Engineer: A tryptophan stands out on the target's last helix, lying against the binder's third helix. The target is lipoprotein signal peptidase from Gammaproteobacteria: MPNIQFFSNLFDIMQERKKTSQLSWLWLSAFIIVLDYLSKWWMTLWLDKTRIVSVFPCLNFILTHNFGAAFSFLGQASGWQRWVFSAISGIVSIYLIRLLYRGGLNNGVACAVSLILGGAIGNLYDRLSLGYVIDFIDFCLGYWHFATFNLADTAISIGAVLWIVSSYKHDKK

The starting design is a 73-residue minibinder: SLIARLFSMSPEEMEAESFKMLPALMEMLAKMADDDDDEDEEEEQEHLQIVVYAMLLQLALRRAAQQQQQQQQ

Folding the sequences together gives this model.
Amino acid sequence: MPNIQFFSNLFDIMQERKKTSQLSWLWLSAFIIVLDYLSKWWMTLWLDKTRIVSVFPCLNFILTHNFGAAFSFLGQASGWQRWVFSAISGIVSIYLIRLLYRGGLNNGVACAVSLILGGAIGNLYDRLSLGYVIDFIDFCLGYWHFATFNLADTAISIGAVLWIVSSYKHDKK
Amino acid sequence: SLIARLFSMSPEEMEAESFKMLPALMEMLAKMADDDDDEDEEEEQEHLQIVVYAMLLQLALRRAAQQQQQQQQ
Repeated sequence: MPNIQFFSNLFDIMQERKKTSQLSWLWLSAFIIVLDYLSKWWMTLWLDKTRIVSVFPCLNFILTHNFGAAFSFLGQASGWQRWVFSAISGIVSIYLIRLLYRGGLNNGVACAVSLILGGAIGNLYDRLSLGYVIDFIDFCLGYWHFATFNLADTAISIGAVLWIVSSYKHDKK
Repeated sequence: SLIARLFSMSPEEMEAESFKMLPALMEMLAKMADDDDDEDEEEEQEHLQIVVYAMLLQLALRRAAQQQQQQQQ
């Protein structure tokens, strides 16, 4: 008969492996990717008919196709920058997934990594499938338009702030 | 800091910086592939800073392109 010590040792080994992996955070990344895709898809259908929808005095929905700065600043004929930006996002995504697989991150950093990963993939999908990124949230201050962005951009920005805050606390302790 | 540099760069400088980021990220990934479990906390923070910088740089470039489009109207 197998003794209780044998099962206890096996259980301890299995617990140690589960404790080191943080891949469950990929559900947050997947949630961000799905929300980003659906929001872009729905806004593309809706705003084709309306062009501009004012939600509040400072917030509008405007459909914009963003090719990045490469289209405007390196001259004409250049479309290769989408591949550079796609490669950067791809390498970042691989690194972040491996970091979650390795584990050992505090919860703030793991959340930040998952948000950045989701946003990076969301915009990568647009660049690979369309050649441009879809932006639709227009934030303005009076007559000055600050930016047009999407949910992927929001996730990257929130993740960056969260990482900075979490790294500051880690340095202190 | 790297992030602070984003606010002082022209669009041409941002595009050139994006070009430099690709080789740096490839080297970072290659080192990680050679050393499965030995990235210490200091290296991890440096690599995450590079990652965050690269992603924010892409956002900044898209904002610059949007502003150019607005000026053409």

What kind of evidence is there on replacing its residues?

Analyst: Structures and changes in binding are all computed, and none is measured. Each mutant is made from the running best and compared with it.

Engineer: What's the predicted verdict on Met32→Gln/Gln49→Arg?

Analyst: Indifferent, with no real change. In the binder's second helix, Gln32 keeps methionine's packing on target Tyr95 and Arg98 and adds a hydrogen bond to the Tyr95 backbone. In the third, Arg49 rests on that tryptophan, Trp163, as glutamine does. Both long side chains seem able to cover the old surfaces.

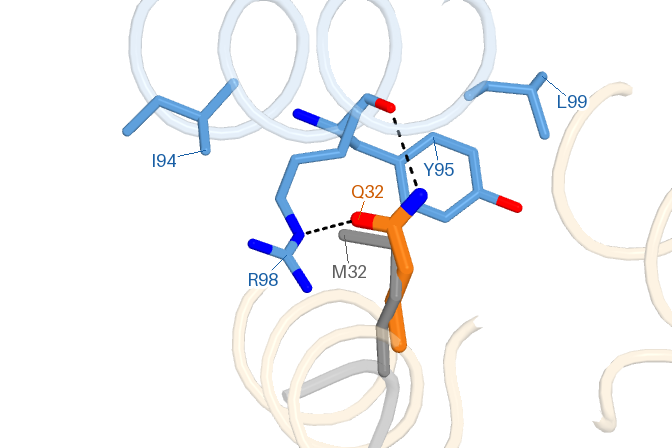
Met32→Gln beside target Tyr95 and Arg98, with the old side chain gray, the new one orange and target residues blue. In every panel, a dashed line is a polar contact in that particular model; the discussion ignores those that don't recur across predictions.

Engineer: Is Pro11→Leu/Glu39→Arg expected to retain less affinity than the running best?

Analyst: No, about the same. Binder position 11 makes no lasting contact either way. Glu39, in the loop before the third helix, hydrogen-bonds to target Tyr95 and forms a salt bridge with Arg102. Arginine gives these up and bonds to the backbone of target Gly103 and Gly104, which may compensate.

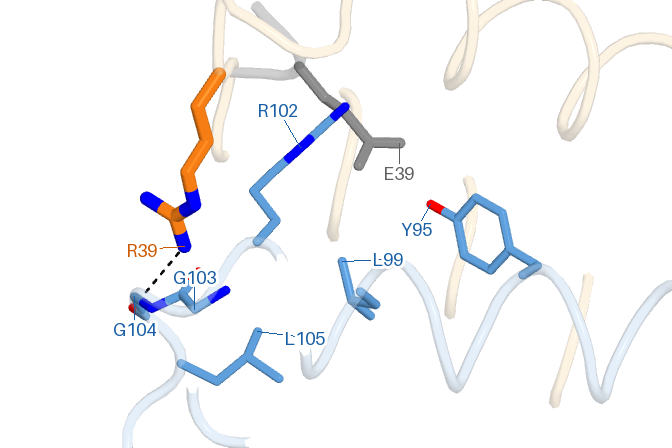
Glu39→Arg with target Tyr95, Arg102, Gly103 and Gly104.

Engineer: Gain, loss or no change from Glu39→Tyr/Glu41→Gln?

Analyst: No change is predicted. Tyr39 loses the salt bridge but still hydrogen-bonds to target Tyr95 and lies against Arg102. Gln41, early in the third helix, keeps glutamate's hydrogen bond to target His170, so that bond apparently needs no negative charge.

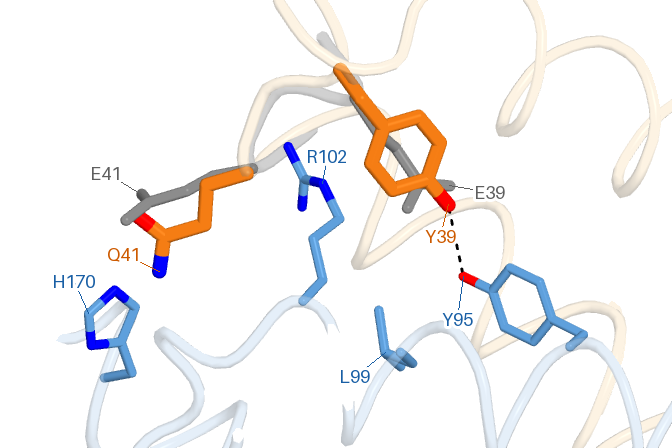
Glu39→Tyr/Glu41→Gln with target Tyr95, Arg102 and His170.

Engineer: Is Glu39→Gln modelled as a stronger or weaker binder?

Analyst: Neither; it is about on par. The neutral amide only grazes target Tyr95 and Arg102, and binder Glu44 also loses its salt bridge to Arg102. These charge pairs seem to contribute little, perhaps because water competes for them.

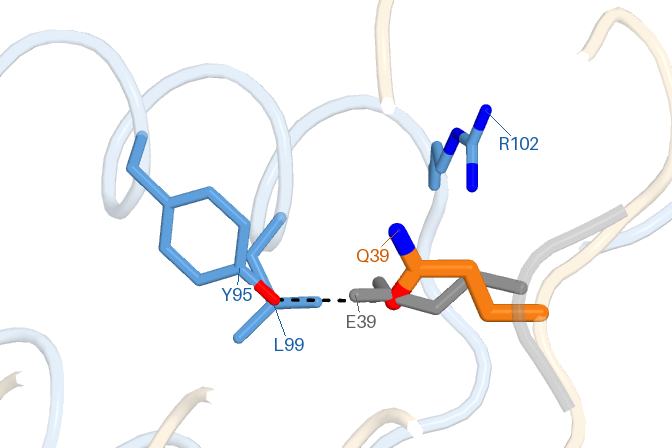
Glu39→Gln near target Tyr95 and Arg102.

Engineer: Should Leu25→His be avoided?

Analyst: No, it boosts predicted binding and becomes the running best. Leu25, in the second helix, packs against target Ile88, Ile91 and Val92; histidine keeps the isoleucines and leaves Val92. Elsewhere, binder Glu15 gains target Phe73 and Leu22 shifts from Ala87 to Val84. The helix may be settling differently, but the contacts don't explain why a more polar ring helps on this greasy patch.

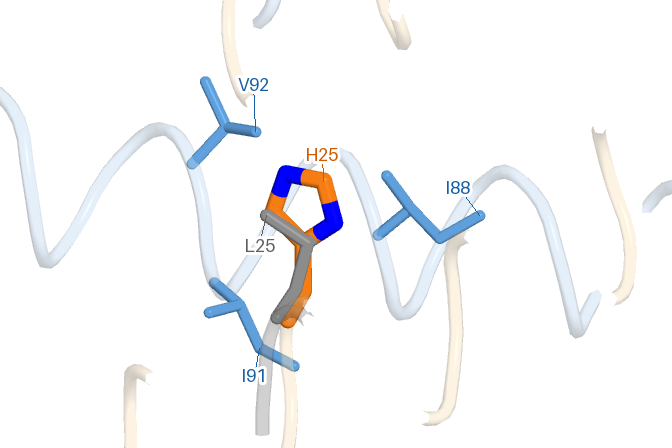
Leu25→His with target Ile88, Ile91 and Val92.

Engineer: How does the verdict fall on Glu15→Gln?

Analyst: Indifferent: predicted binding hardly moves. Glu15, early in the second helix, packs on target Phe73 and hydrogen-bonds to Gln81. Glutamine merely brushes Ala69 and Ala70, and binder Pro11 and Glu12 also leave Phe73. That grip on the target's loop looks dispensable here.

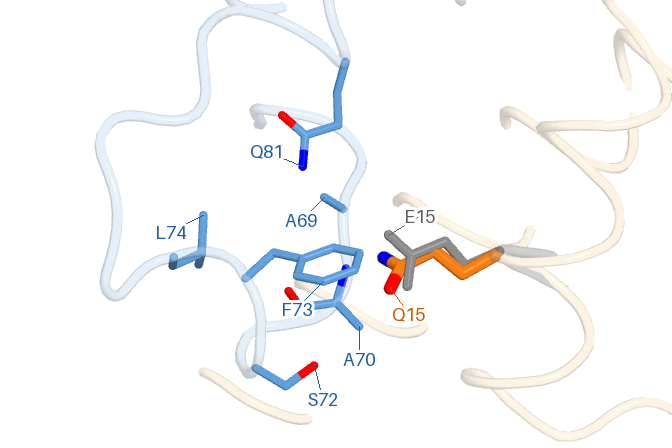
Glu15→Gln with target Ala69, Ala70, Phe73 and Gln81.

Engineer: Does Glu41→Leu retain less affinity than the running best?

Analyst: No, it is expected to retain the same. Leucine cannot make glutamate's hydrogen bond to target His170 and rests against that residue instead. Either polar or nonpolar contact seems acceptable.

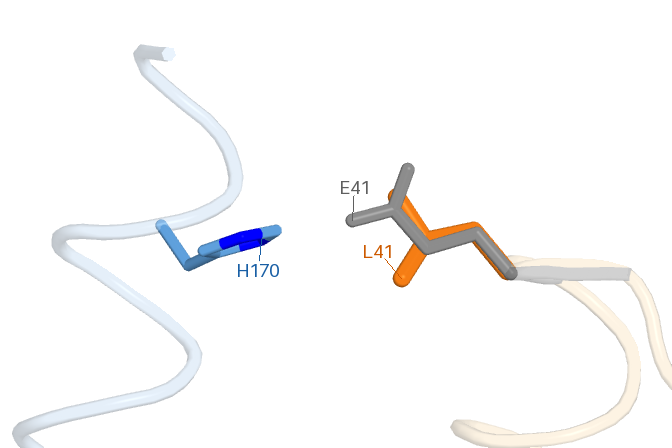
Glu41→Leu beside target His170.

Engineer: Is there a gain, a loss or no change from Asp36→Glu/Asp37→Asn?

Analyst: No change in computed binding. Both loop aspartates only skim target Arg98, with Asp37 also near Arg102. Glu36 has no steady partner and Asn37 still skims Arg98, so there is probably little at stake.

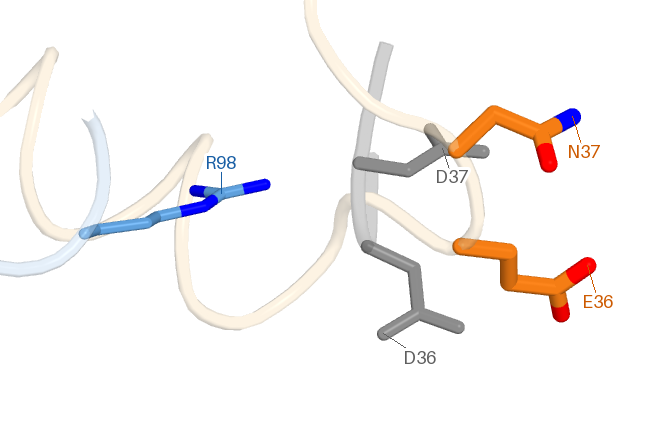
Asp36→Glu/Asp37→Asn near target Arg98.

Engineer: Is Ser18→Tyr/Gln49→Ile stronger or weaker than the running best?

Analyst: Weaker, by prediction. Ser18, in the second helix, touches target Phe85, and tyrosine spreads onto Val84 and Ile88 as well. Ile49 stays on target Trp163. The added packing doesn't account for a loss. The ring may crowd the interface, or branched isoleucine may suit the helix less well, but neither replacement is tested alone.

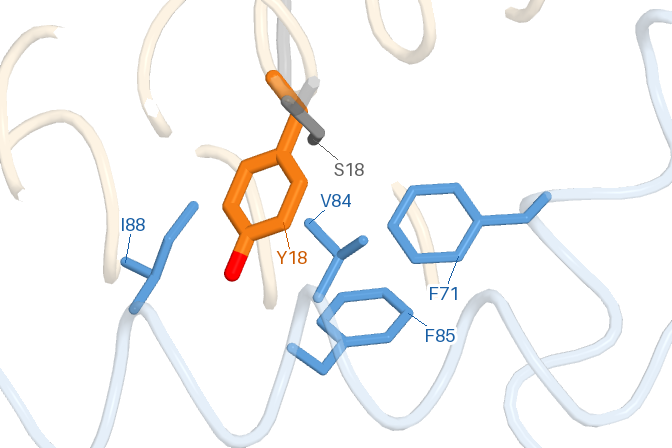
Ser18→Tyr with target Val84, Phe85 and Ile88.

Engineer: Is Leu22→Ile one to avoid?

Analyst: Yes, predicted binding drops. Leu22, in the second helix, spans target Val84 and Ile88. Isoleucine reaches only Val84, which binder Phe19 now leaves. The side chains are the same size, so shape is the likely issue: isoleucine branches closer to the backbone.

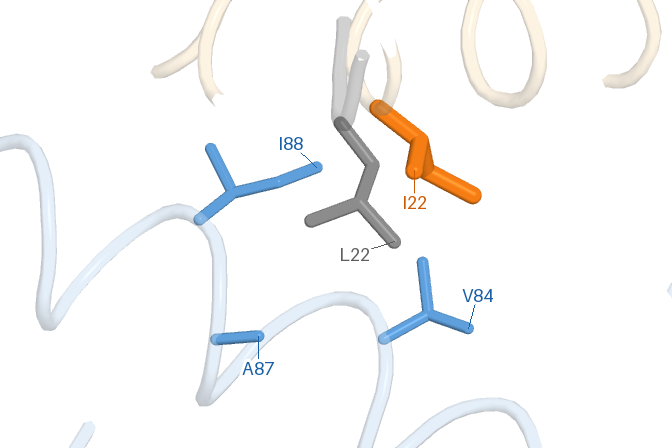
Leu22→Ile with target Val84, Ala87 and Ile88.

Engineer: What's the verdict on Glu15→Gln/Leu22→Phe?

Analyst: Unfavorable, with weaker modelled binding. Gln15 trades target Phe73 and Gln81 for Phe71, while Phe22 keeps Val84 and Ile88 and adds Ala87. Glu15→Gln is neutral alone, so suspicion falls on phenylalanine or the combination. Together with the isoleucine result, this suggests that position 22 depends on leucine's fit more than on extra contact.

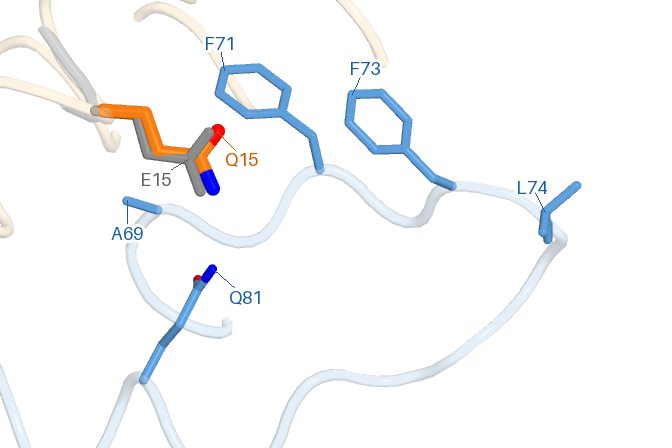
Glu15→Gln with target Phe71, Phe73 and Gln81.

Engineer: Does Val52→Trp hold less affinity than the running best?

Analyst: Yes, far less is predicted. Val52, midway along the third helix, nestles against target Ala160 and Trp163. Tryptophan keeps both and reaches Ile164, but over in the second helix, binder Glu15 loses target Gln81 and Leu22 loses Val84. The large ring probably doesn't fit without disturbing how the binder sits.

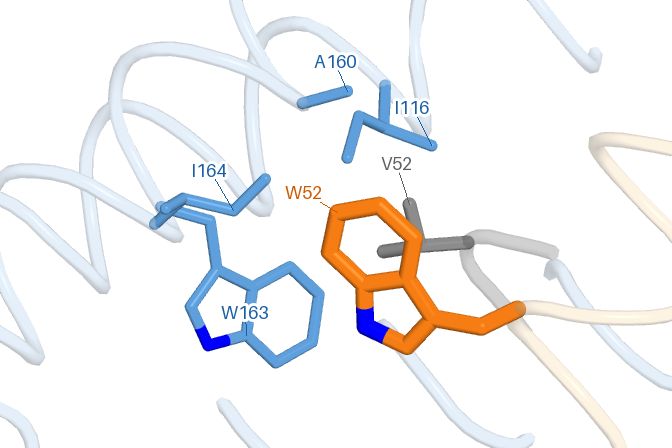
Val52→Trp with target Ala160, Trp163 and Ile164.

Engineer: Gain, loss or no change from Arg62→Lys/Gln70→Arg?

Analyst: A predicted gain, and both replacements join His25 in the running best. Late in the third helix, Arg62 forms salt bridges with target Asp135 and Asp153 but also sits near the like charge of Arg127. Lysine keeps the bridges without that close approach, though it loses a backbone hydrogen bond to target Asn66. Gln70 hardly reaches target His145, whereas arginine packs on it and pairs with Asp138. Less repulsion and a new salt bridge could each help, and their shares can't be separated.

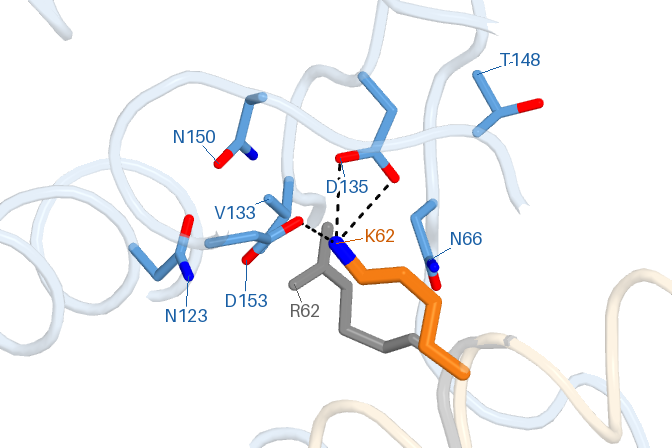
Arg62→Lys with target Asn66, Asp135 and Asp153.

Engineer: Does Val52→Tyr make a stronger or weaker binder?

Analyst: Much weaker in the prediction, and the mutant can't be placed reliably, so its contacts are unknown. Valine fits against target Ala160 and Trp163. With tryptophan also faring badly, the likeliest reading is that an aromatic ring lacks room there.

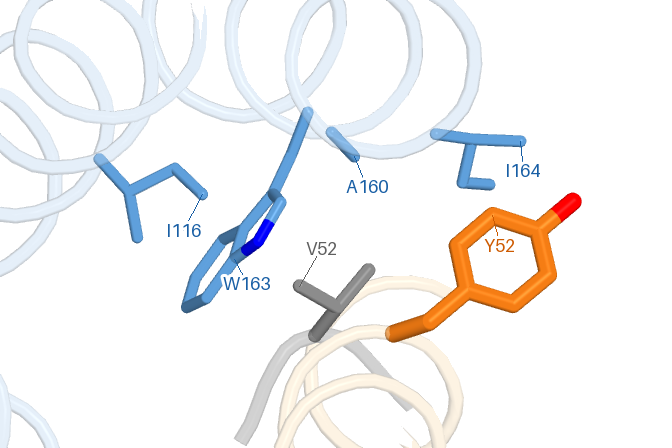
Val52→Tyr with target Ala160, Trp163 and Ile164.

Engineer: Should Gln49→Ala/Gln68→Ile be avoided?

Analyst: As a pair, yes: expected binding drops steeply. Ala49 still touches target Trp163, with less side chain to offer. Near the binder's end, Gln68 lies on target Phe71 and Phe73, and isoleucine keeps only Phe73. Binder Glu12 and Glu15 also lose Leu74 and Ser72, respectively, in that target loop. Thinner contact at either site could be responsible.

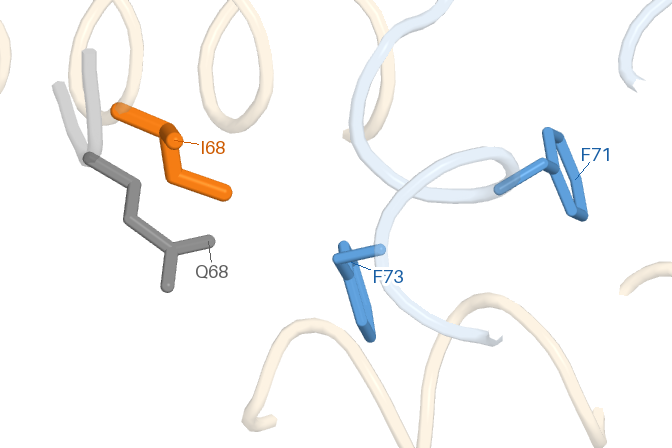
Gln68→Ile with target Phe71 and Phe73.

Engineer: What's the binding verdict on Leu29→Phe?

Analyst: Indifferent, with no real change predicted. Leu29, in the second helix, packs on target Ile91, and phenylalanine extends to Ile94 too. This nonpolar spot seems to have room for a ring without rewarding it.

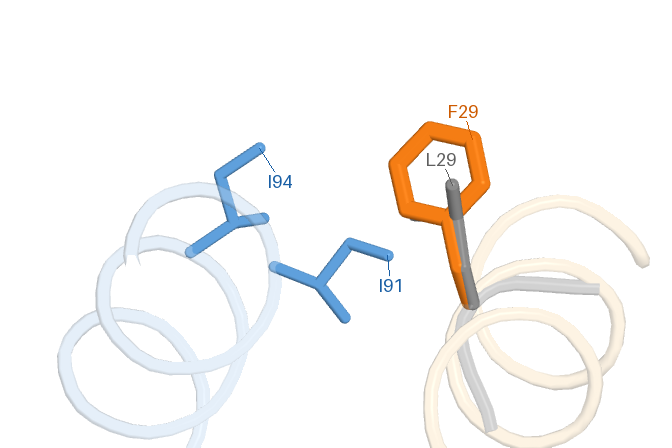
Leu29→Phe with target Ile91 and Ile94.

Engineer: Does Glu39→Arg, on its own, retain less affinity than the running best?

Analyst: No, computed affinity stays about the same. Arginine again abandons target Tyr95 and Arg102 and hydrogen-bonds to the Gly103 backbone. The loop appears to accommodate even a reversed charge.

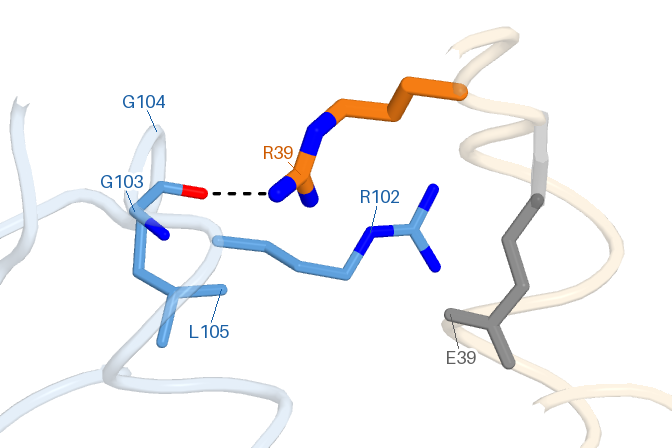
Glu39→Arg with target Arg102 and Gly103, the old binder laid onto the new pose.

Engineer: Gain, loss or no change from Leu48→Ile?

Analyst: No predicted change. Leu48, in the third helix, touches target Tyr95, Leu99 and Trp163. Isoleucine drops Tyr95 but keeps the others, and binder Gln45 gains a hydrogen bond to Trp163. Unlike position 22, this one seems to accept either shape.

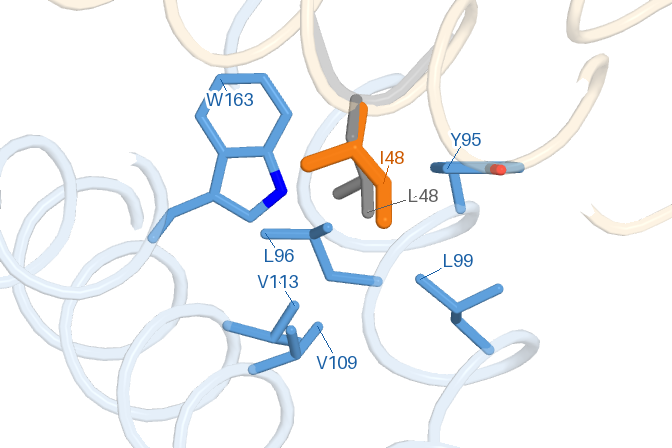
Leu48→Ile with target Tyr95, Leu99 and Trp163.

Engineer: Which design comes out best overall?

Analyst: The one carrying Leu25→His/Arg62→Lys/Gln70→Arg, which has a confidently modelled interface and is predicted to bind better than the start: SLIARLFSMSPEEMEAESFKMLPAHMEMLAKMADDDDDEDEEEEQEHLQIVVYAMLLQLALKRAAQQQQRQQQ

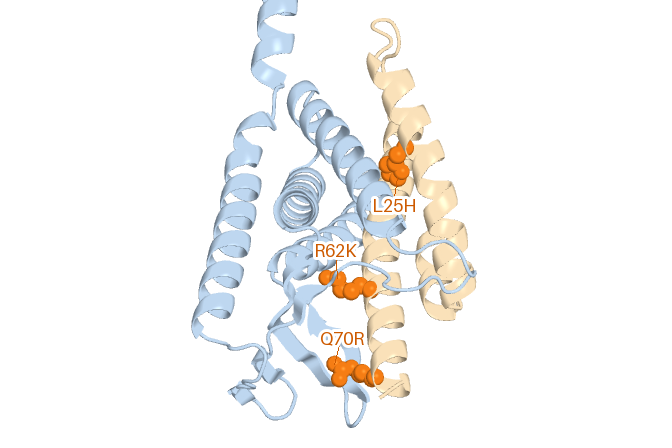
The final complex, with the target pale blue, the binder pale orange and the side chains that differ from the start as orange spheres.

Engineer: What does this target want from a binder?

Analyst: The predictions favor two helices fitted closely to its largely nonpolar surface. On the binder's second helix, that means leucine at 22 against target Ile88, histidine over leucine at 25 against Ile88 and Ile91, and leucine or phenylalanine at 29. On the third, they favor compact valine at 52 against target Ala160 and Trp163, with leucine or isoleucine at 48. Binder Val51, Met55, Leu56 and Leu59 extend that packing, though none is varied.

Toward the binder's end, they favor positive charge facing the target's aspartates: Lys62 at Asp135 and Asp153, together with Arg70 at Asp138. The binder's acidic loop and position 41 tolerate the replacements tried, without benefit.

The things to avoid are aromatic rings at 52, isoleucine and probably phenylalanine at 22, and the pairs Ser18→Tyr/Gln49→Ile and Gln49→Ala/Gln68→Ile. In these predictions, touching more of the target is no advantage unless the side chain also fits.